A nanobody against an Enterococcus KTSC domain, round by round

The starting design is a nanobody of 117 residues, and its target is a KTSC domain-containing protein from Enterococcus. The structures and binding outcomes here all come from a prediction model, and none is measured.

Target sequence: MKHLYFSSDKIKRIEWEYNVLEVEFKDGSIYQYHNVSEAELRVLMDSESIHSGLLRIMKIHPYNRIERIKT

Starting nanobody: QVQLQESGGGLVQAGGSLRLSCKASGISVSSYVMTWYRQAPGKERELVALISTYDRIMTVDSVKGRFTISRDNVQNTVYLEMNNLKPEDTAVYYCNAAEAYTGEQYWGQGTQVTVSS

In silico complex, binder last:
């Protein structure tokens, strides 16, 4: 079976501060994951699949989705 | 023996730019999660930017759009390009190499960045 390879840049930016991991995706959605330690951040960033790493974080950590507000 | 040597710091006026370098020996920068930290006087050391072994990049919110981390595997060097510098960016900047799963870490000695108004 031939797979279509896609770019690994679904993520536009990642920020981490005060144990909050903020991820903006290419589609413009923004998620904040709370209580993410520095060690957990390093494991996430070095995961073979960022998708699996984020799913694990989402299962363990509270998160919210940010709606962009025009001002 | 593993060594990380930072360079490129200095005194710069607000709005200016600097490029920090972290030259590694004894390890390959391609095999470690490479991180820039900074520590201002009287404050805790804080993470600034990280690049993973898969070239995934993270920056903290306070420097987004201003700082860029990169890696040159041929020169075995990690960079931090700092633009639009502000006085609150004044700190000693440290390079760190970490193996994510074991927690093995190495630190540089730091380079001073001073941003005047």
């Amino acid at each position: 079976m031939k797979h279509l390879y896609f770019s690994s840049d679904k993520i536009k930016r990642i920020e981490w501060e005060y144990n909050v991991l903020e991820v903006e995706f290419k589609d413009g959605s923004i998620y904040q994951y709370h209580n993410v330690s520095e060690a957990e951040l390093r494991v996430l960033m070095d995961s073979e699949s960022i998708h699996s790493g984020l799913l694990r974080i989402m299962k363990i950590h509270p998160y919210n989705r940010i709606e962009r507000i025009k001002t | 023996q593993v060594q990380l040597q930072e360079s490129g710091g200095g005194l710069v006026q607000a709005g200016g730019s600097l490029r920090l370098s972290c030259k590694a020996s004894g390890i390959s920068v391609s095999s470690y999660v490479m991180t820039w930290y900074r520590q201002a006087p009287g404050k805790e050391r804080e993470l600034v930017a990280l690049i993973s072994t898969y070239d995934r990049i993270m920056t903290v919110d306070s420097v987004k759009g201003r700082f860029t981390i990169s890696r040159d595997n041929v020169q075995n060097t990690v960079y931090l390009e700092m633009n639009n510098l502000k006085p609150e960016d004044t700190a000693v900047y440290y390079c760190n190499a970490a193996e994510a799963y074991t927690g093995e870490q190495y630190w540089g000695q730091g380079t001073q960045v001073t941003v005047s108004s």

Residues are numbered sequentially along each chain, without an antibody numbering scheme. The nanobody sits against a target helix carrying R42, V43, M45 and D46, and against the loop that follows. In the binder's CDR2 loop, S52 and R56 hydrogen bond to target backbone, T53 bonds to D46, and M58 nestles by L41 and M45. The binder's V33 and CDR3 cover R42 and V43, while its framework Y37 bonds to E38 and R42.

This design is the first baseline, meaning the best so far. Each round makes changes to the baseline and is compared with it. Changes always name binder residues.

The first round pairs Y54F with R56L, and in the model they make the binder less sticky. Binder Y54 lies along the target's D46, S47 and E48, while R56 hydrogen bonds to the backbone of M45, S47 and E48. The variant has no reliable pose, but leucine's side chain cannot make those bonds, which is a likely cost. The baseline stays.

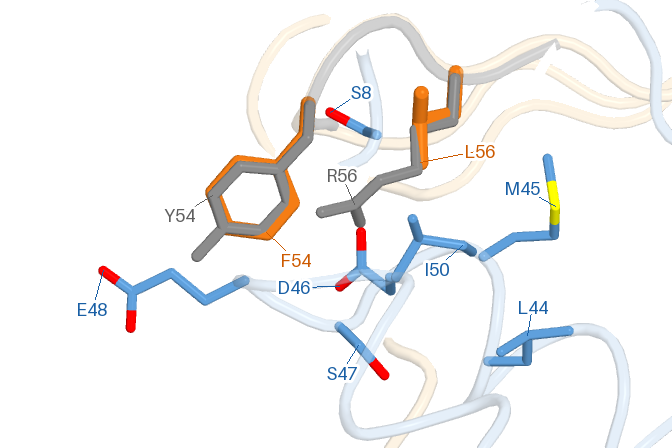
R56L and Y54F near target M45, D46, S47 and E48, with old side chains gray, new ones orange and target residues blue. Only one of the repeated predictions is pictured each time, with dashes for its possible hydrogen bonds; the text goes by what most predictions agree on, which may be fewer bonds.

Next come T53I, Y101W and Q105E, which would make binding much weaker on this prediction. The model cannot place the variant confidently. Isoleucine lacks the hydroxyl that T53 offers the target's D46, and tryptophan adds bulk where Y101 meets V43. Binder Q105 only grazes R42, and the three effects cannot be separated.

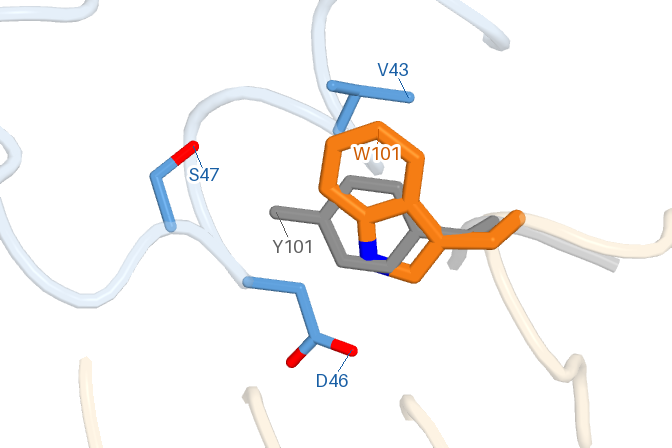
Y101W beside target V43, D46 and S47.

Adding M58E, A98E and A100E greatly loosens the predicted grip, leaving no dependable pose. Both alanines touch the target's R42, so acids might seem a good match. But binder M58 lies among the target's I14, W16, L41 and M45, close to E15, and a negative charge probably suits that largely oily patch poorly.

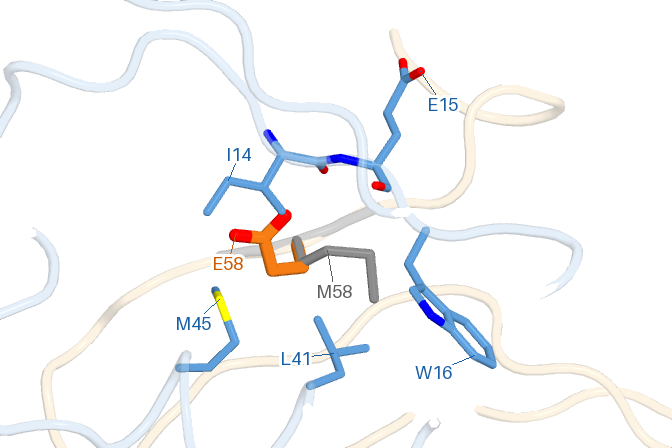
M58E laid onto the baseline pose, near target I14, E15, W16, L41 and M45.

The T53S and Y54R variant is a stronger predicted binder than the baseline. Binder S53 keeps both hydrogen bonds to the target's D46, giving up only threonine's packing. R54 covers D46, S47 and E48 as the tyrosine did, and adds a bond to the D46 backbone, while binder Y101 loses its own. A positive charge near two acids plausibly helps, though neither change is tested alone. Both enter the baseline.

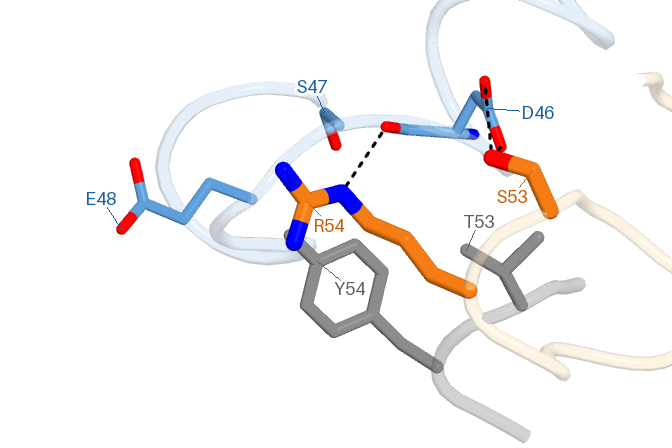
Y54R and T53S beside target D46, S47 and E48.

With R56Q and A100V, the computed consequence is greatly weakened binding. No convincing pose emerges. Glutamine can donate hydrogen bonds, but it is shorter than arginine and may not span the target backbone at M45, S47 and E48. Valine could also crowd the spot where binder A100 meets R42 and D46.

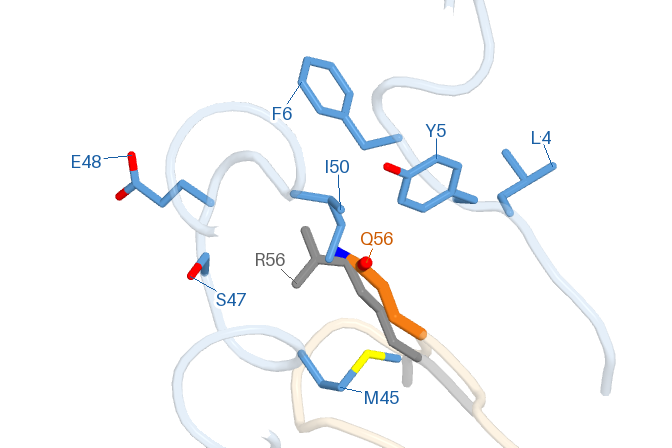
R56Q near target M45, S47, E48 and I50.

Together, S28A, L50A and Q105R make the binder much stickier in the model. Binder A50 still touches the target's M45, but the surrounding contacts shift. Binder L47 and M58 leave the target's W16 and I14 respectively for K2, binder I57 picks up Y5, and V33 loses D46. Perhaps the smaller residue at 50 lets CDR2 settle against the target's first strand.

Position 28 has no steady contact before or after, and R105 sits near the target's like-charged R42, so their contacts explain no gain. All three changes are carried forward, with the credit unresolved.

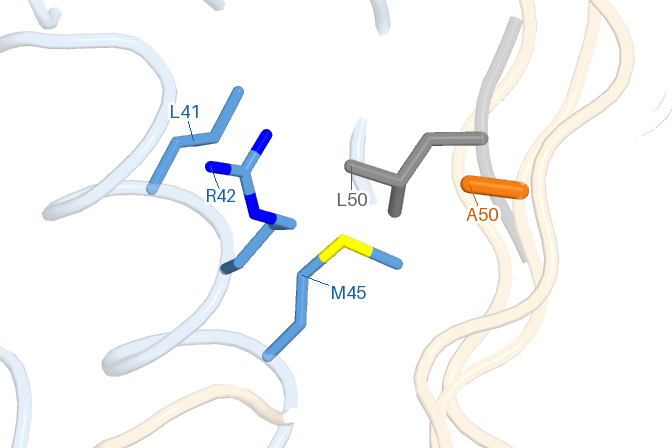
L50A beside target L41, R42 and M45.

The next pair, I57Y and R105V, is predicted to make binding weaker. Binder Y57 keeps isoleucine's backbone bond and packing with the target's Y5, but neighboring binder T59 loses a hydrogen bond to Y5, and R54 stops packing on D46. V105 has no steady contact, and although the charge pairing with R42 goes, binder E99 now sits near the like-charged D46. These small shifts may explain the decline, and the baseline is kept.

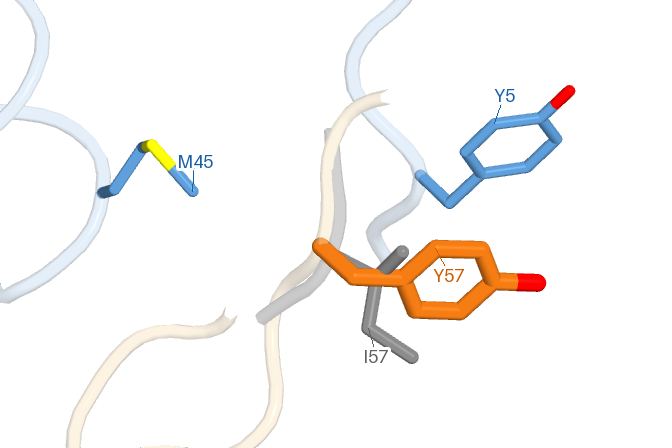
I57Y beside target Y5 and M45.

Putting S53D and I57T on the baseline sharply loosens its modelled hold, and the pose becomes uncertain. Binder S53 hydrogen bonds to the target's D46, so aspartate there would bring two acids together. Threonine at 57 could keep the backbone bond but offers Y5 less nonpolar surface.

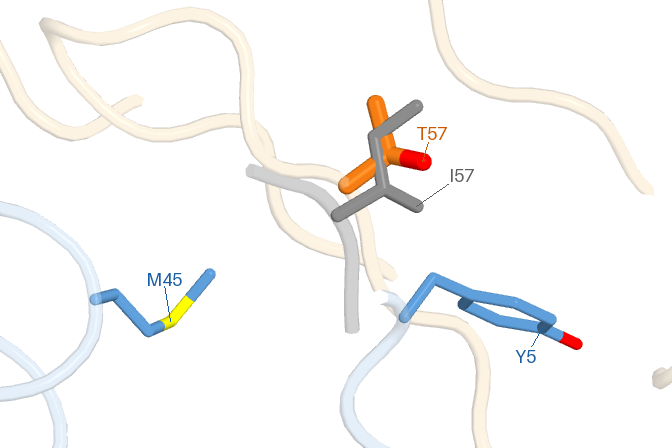
I57T laid onto the baseline pose, near target Y5 and M45.

A variant with A50S, S52R and I57L is expected to bind far more weakly than the baseline. Binder A50 and S52 both rest on the target's M45, with S52 also bonding to its backbone. Arginine may not fit so close in, and leucine reshapes the contact with Y5, but there is no trustworthy pose to check.

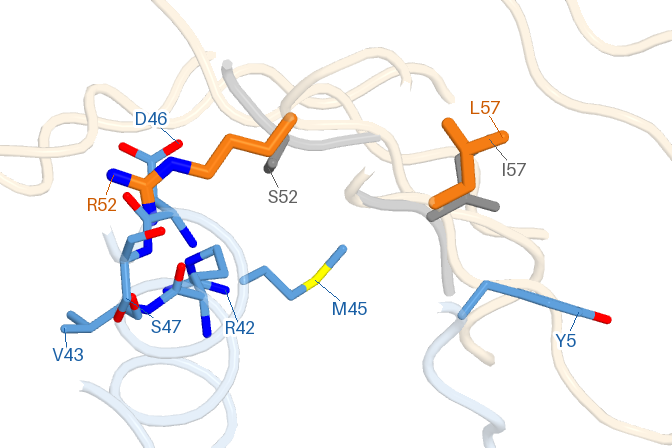
S52R and I57L laid onto the baseline pose, near target Y5, M45 and D46.

For I51L, M58F and A100D, the predicted result is a large loss of binding, with no settled pose. Binder I51 only brushes the target's M45. M58, however, fits among K2, H3, L4, L41 and M45, where a rigid ring may adapt less well than methionine. Binder A100 rests on D46, so aspartate also risks repulsion.

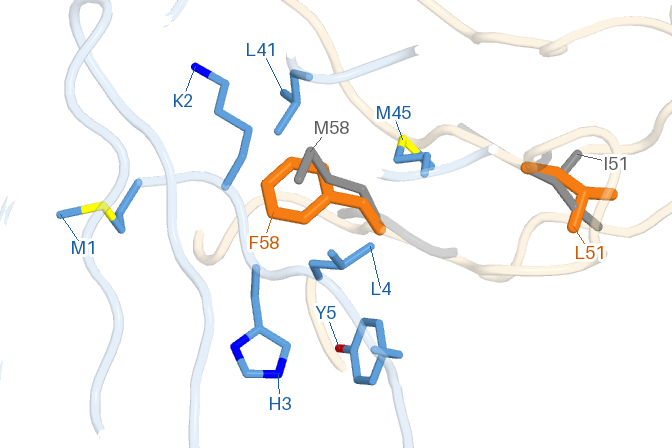
M58F and I51L laid onto the baseline pose, near target K2, H3, L4, L41 and M45.

V33I and S52T leave the binder much less sticky in the prediction. Each adds just one carbon, where binder V33 meets the target's R42 and S52 meets M45. Threonine keeps a hydroxyl, yet the model finds no firm placement, suggesting that at least one site has little spare room.

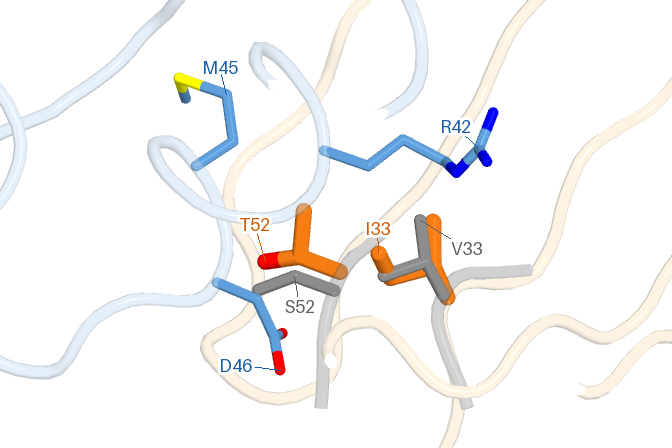
S52T and V33I beside target R42, M45 and D46.

Combining A50G, S52N and Y101R would, by the model's estimate, make binding far weaker. Glycine removes the methyl that touches the target's M45, and asparagine changes the reach of the group bonding to that residue's backbone. Arginine replaces the ring resting on V43. With the pose unresolved, any of them could be responsible.

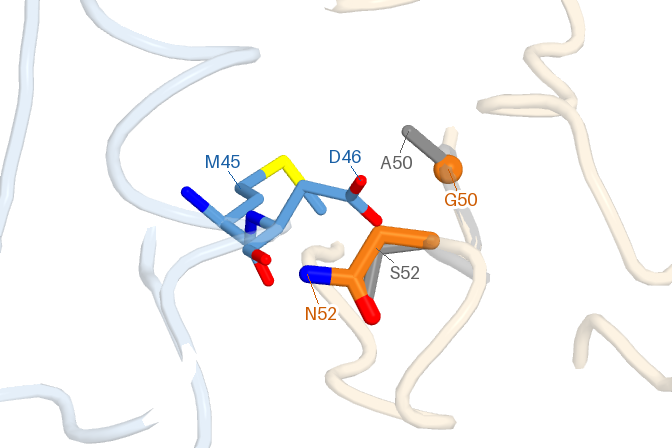
S52N and A50G laid onto the baseline pose, near target M45 and D46.

Introducing S52G and A100G greatly relaxes the computed grip, again without a reliable pose. Neither can be too bulky. Instead, they remove the serine side chain at the target's M45 and the methyl against D46, and may make both binder loops floppier.

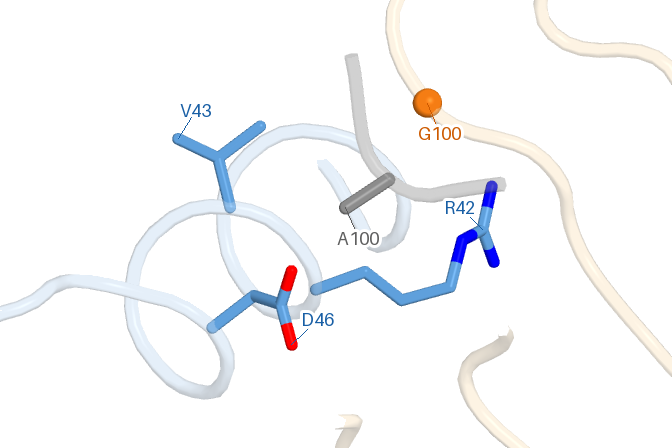
A100G laid onto the baseline pose, near target R42, V43 and D46.

The S52R, I57E and Y101L variant is a far weaker predicted binder, and its placement is unclear. Arginine again replaces the small serine at the target's M45. Glutamate puts a charge where isoleucine packs on Y5, and leucine alters the contact with V43. Since both S52R variants fare badly with different companions, suspicion falls on that change.

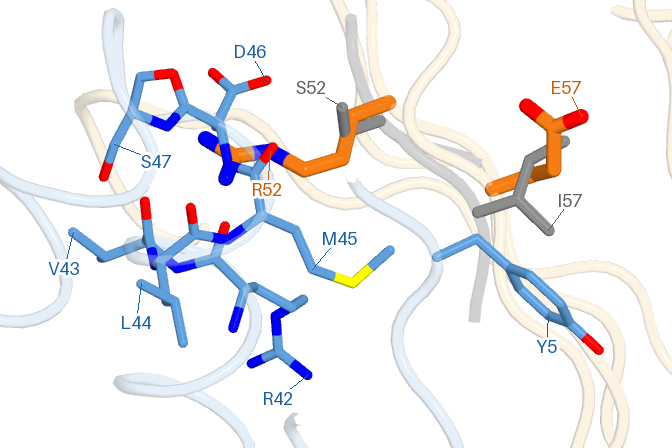
S52R and I57E laid onto the baseline pose, near target Y5, M45 and D46.

R56Y, Y101N and R105Y bring a steep drop in modelled binding. Here there is a pose to read. Binder Y56 packs on the target's M45 and I50 but makes none of arginine's three backbone bonds, and binder R54 loses its bond to the D46 backbone. N101 lets go of V43, and Y105 has no steady contact. Packing apparently cannot replace the hydrogen bonds along this loop.

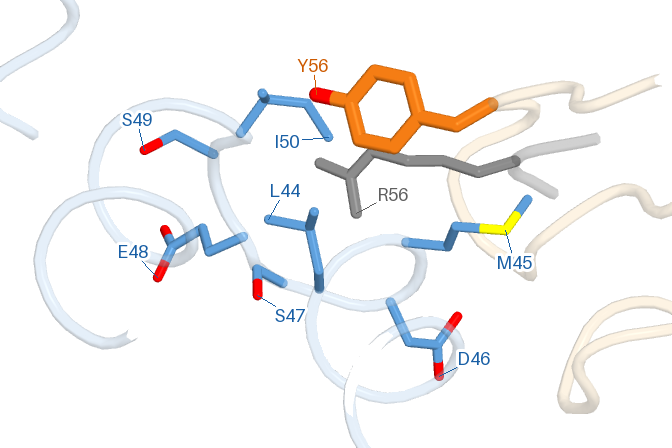
R56Y beside target M45, S47, E48 and I50.

With R54S and R105L, the binder becomes much less sticky in the model and has no clear pose. Serine is probably too short to cover the target's D46, S47 and E48 as R54 does. The pair also removes two positive charges, though the contacts offer no reason to miss R105.

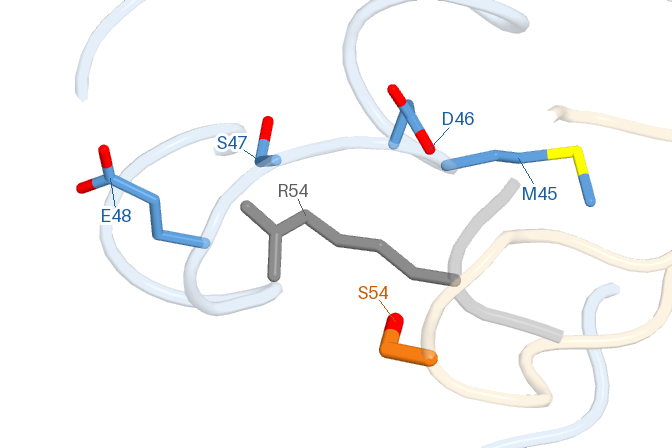
R54S beside target D46, S47 and E48.

Pairing R56Y with A100S is predicted to make binding much weaker. Serine adds a hydroxyl where binder A100 touches the target's D46, and tyrosine again displaces the arginine that bonds to M45, S47 and E48. The pose is uncertain, but the result fits the decline of every other variant lacking R56.

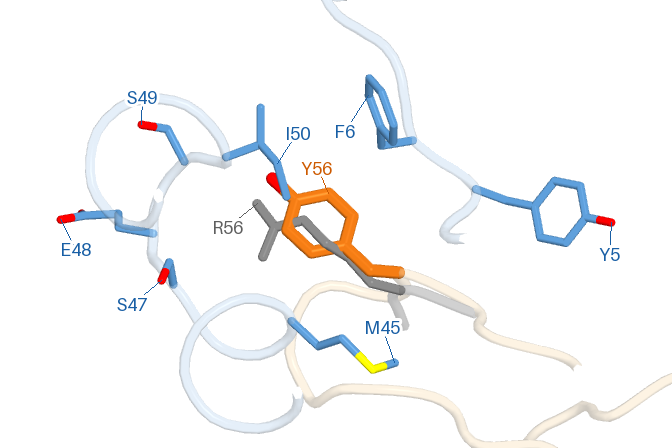
R56Y near target M45, S47, E48 and I50.

The best design is the baseline from round six, carrying S28A, L50A, T53S, Y54R and Q105R. It is predicted to bind far better than the start, with moderate confidence in its interface.

Final nanobody: QVQLQESGGGLVQAGGSLRLSCKASGIAVSSYVMTWYRQAPGKERELVAAISSRDRIMTVDSVKGRFTISRDNVQNTVYLEMNNLKPEDTAVYYCNAAEAYTGERYWGQGTQVTVSS

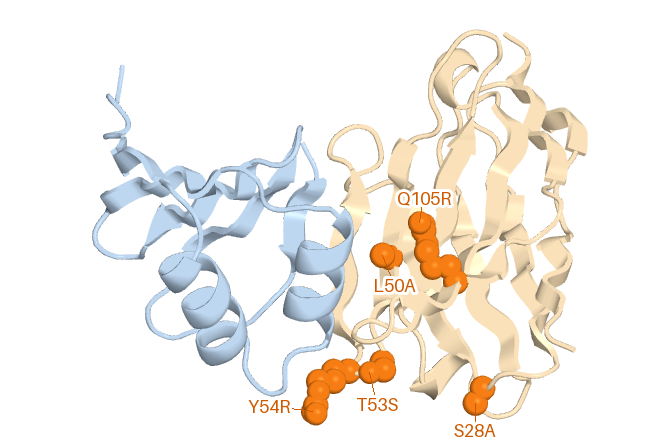
The whole final complex, with the target pale blue, the binder pale orange and side chains that differ from the start as orange spheres.

What does this target want? Changes always come in groups here, so preferences at single positions are inferences. The predictions favor an interface led by CDR2, with long hydrogen bond donors facing the target's M45 to E48: arginine at binder position 56, and preferably at 54. They favor small residues close to the helix, with alanine at 50 and serine at 52 against M45, and serine at 53 bonding to D46.

Along the target's first strand, they favor isoleucine at binder 57 against Y5, a flexible methionine at 58 reaching L4, L41 and M45, and backbone bonds from I57, T59 and D61. Binder V33, Y37, A98, A100 and Y101 complete the cover of the helix. R105 belongs to the best design, though its contacts do not say why.

The predictions argue against replacing S52 or R56, placing acids at 53 or 100 beside the target's D46, putting a charge or a ring at 58, and trimming contact residues to glycine. Even an extra carbon close to the helix deserves caution.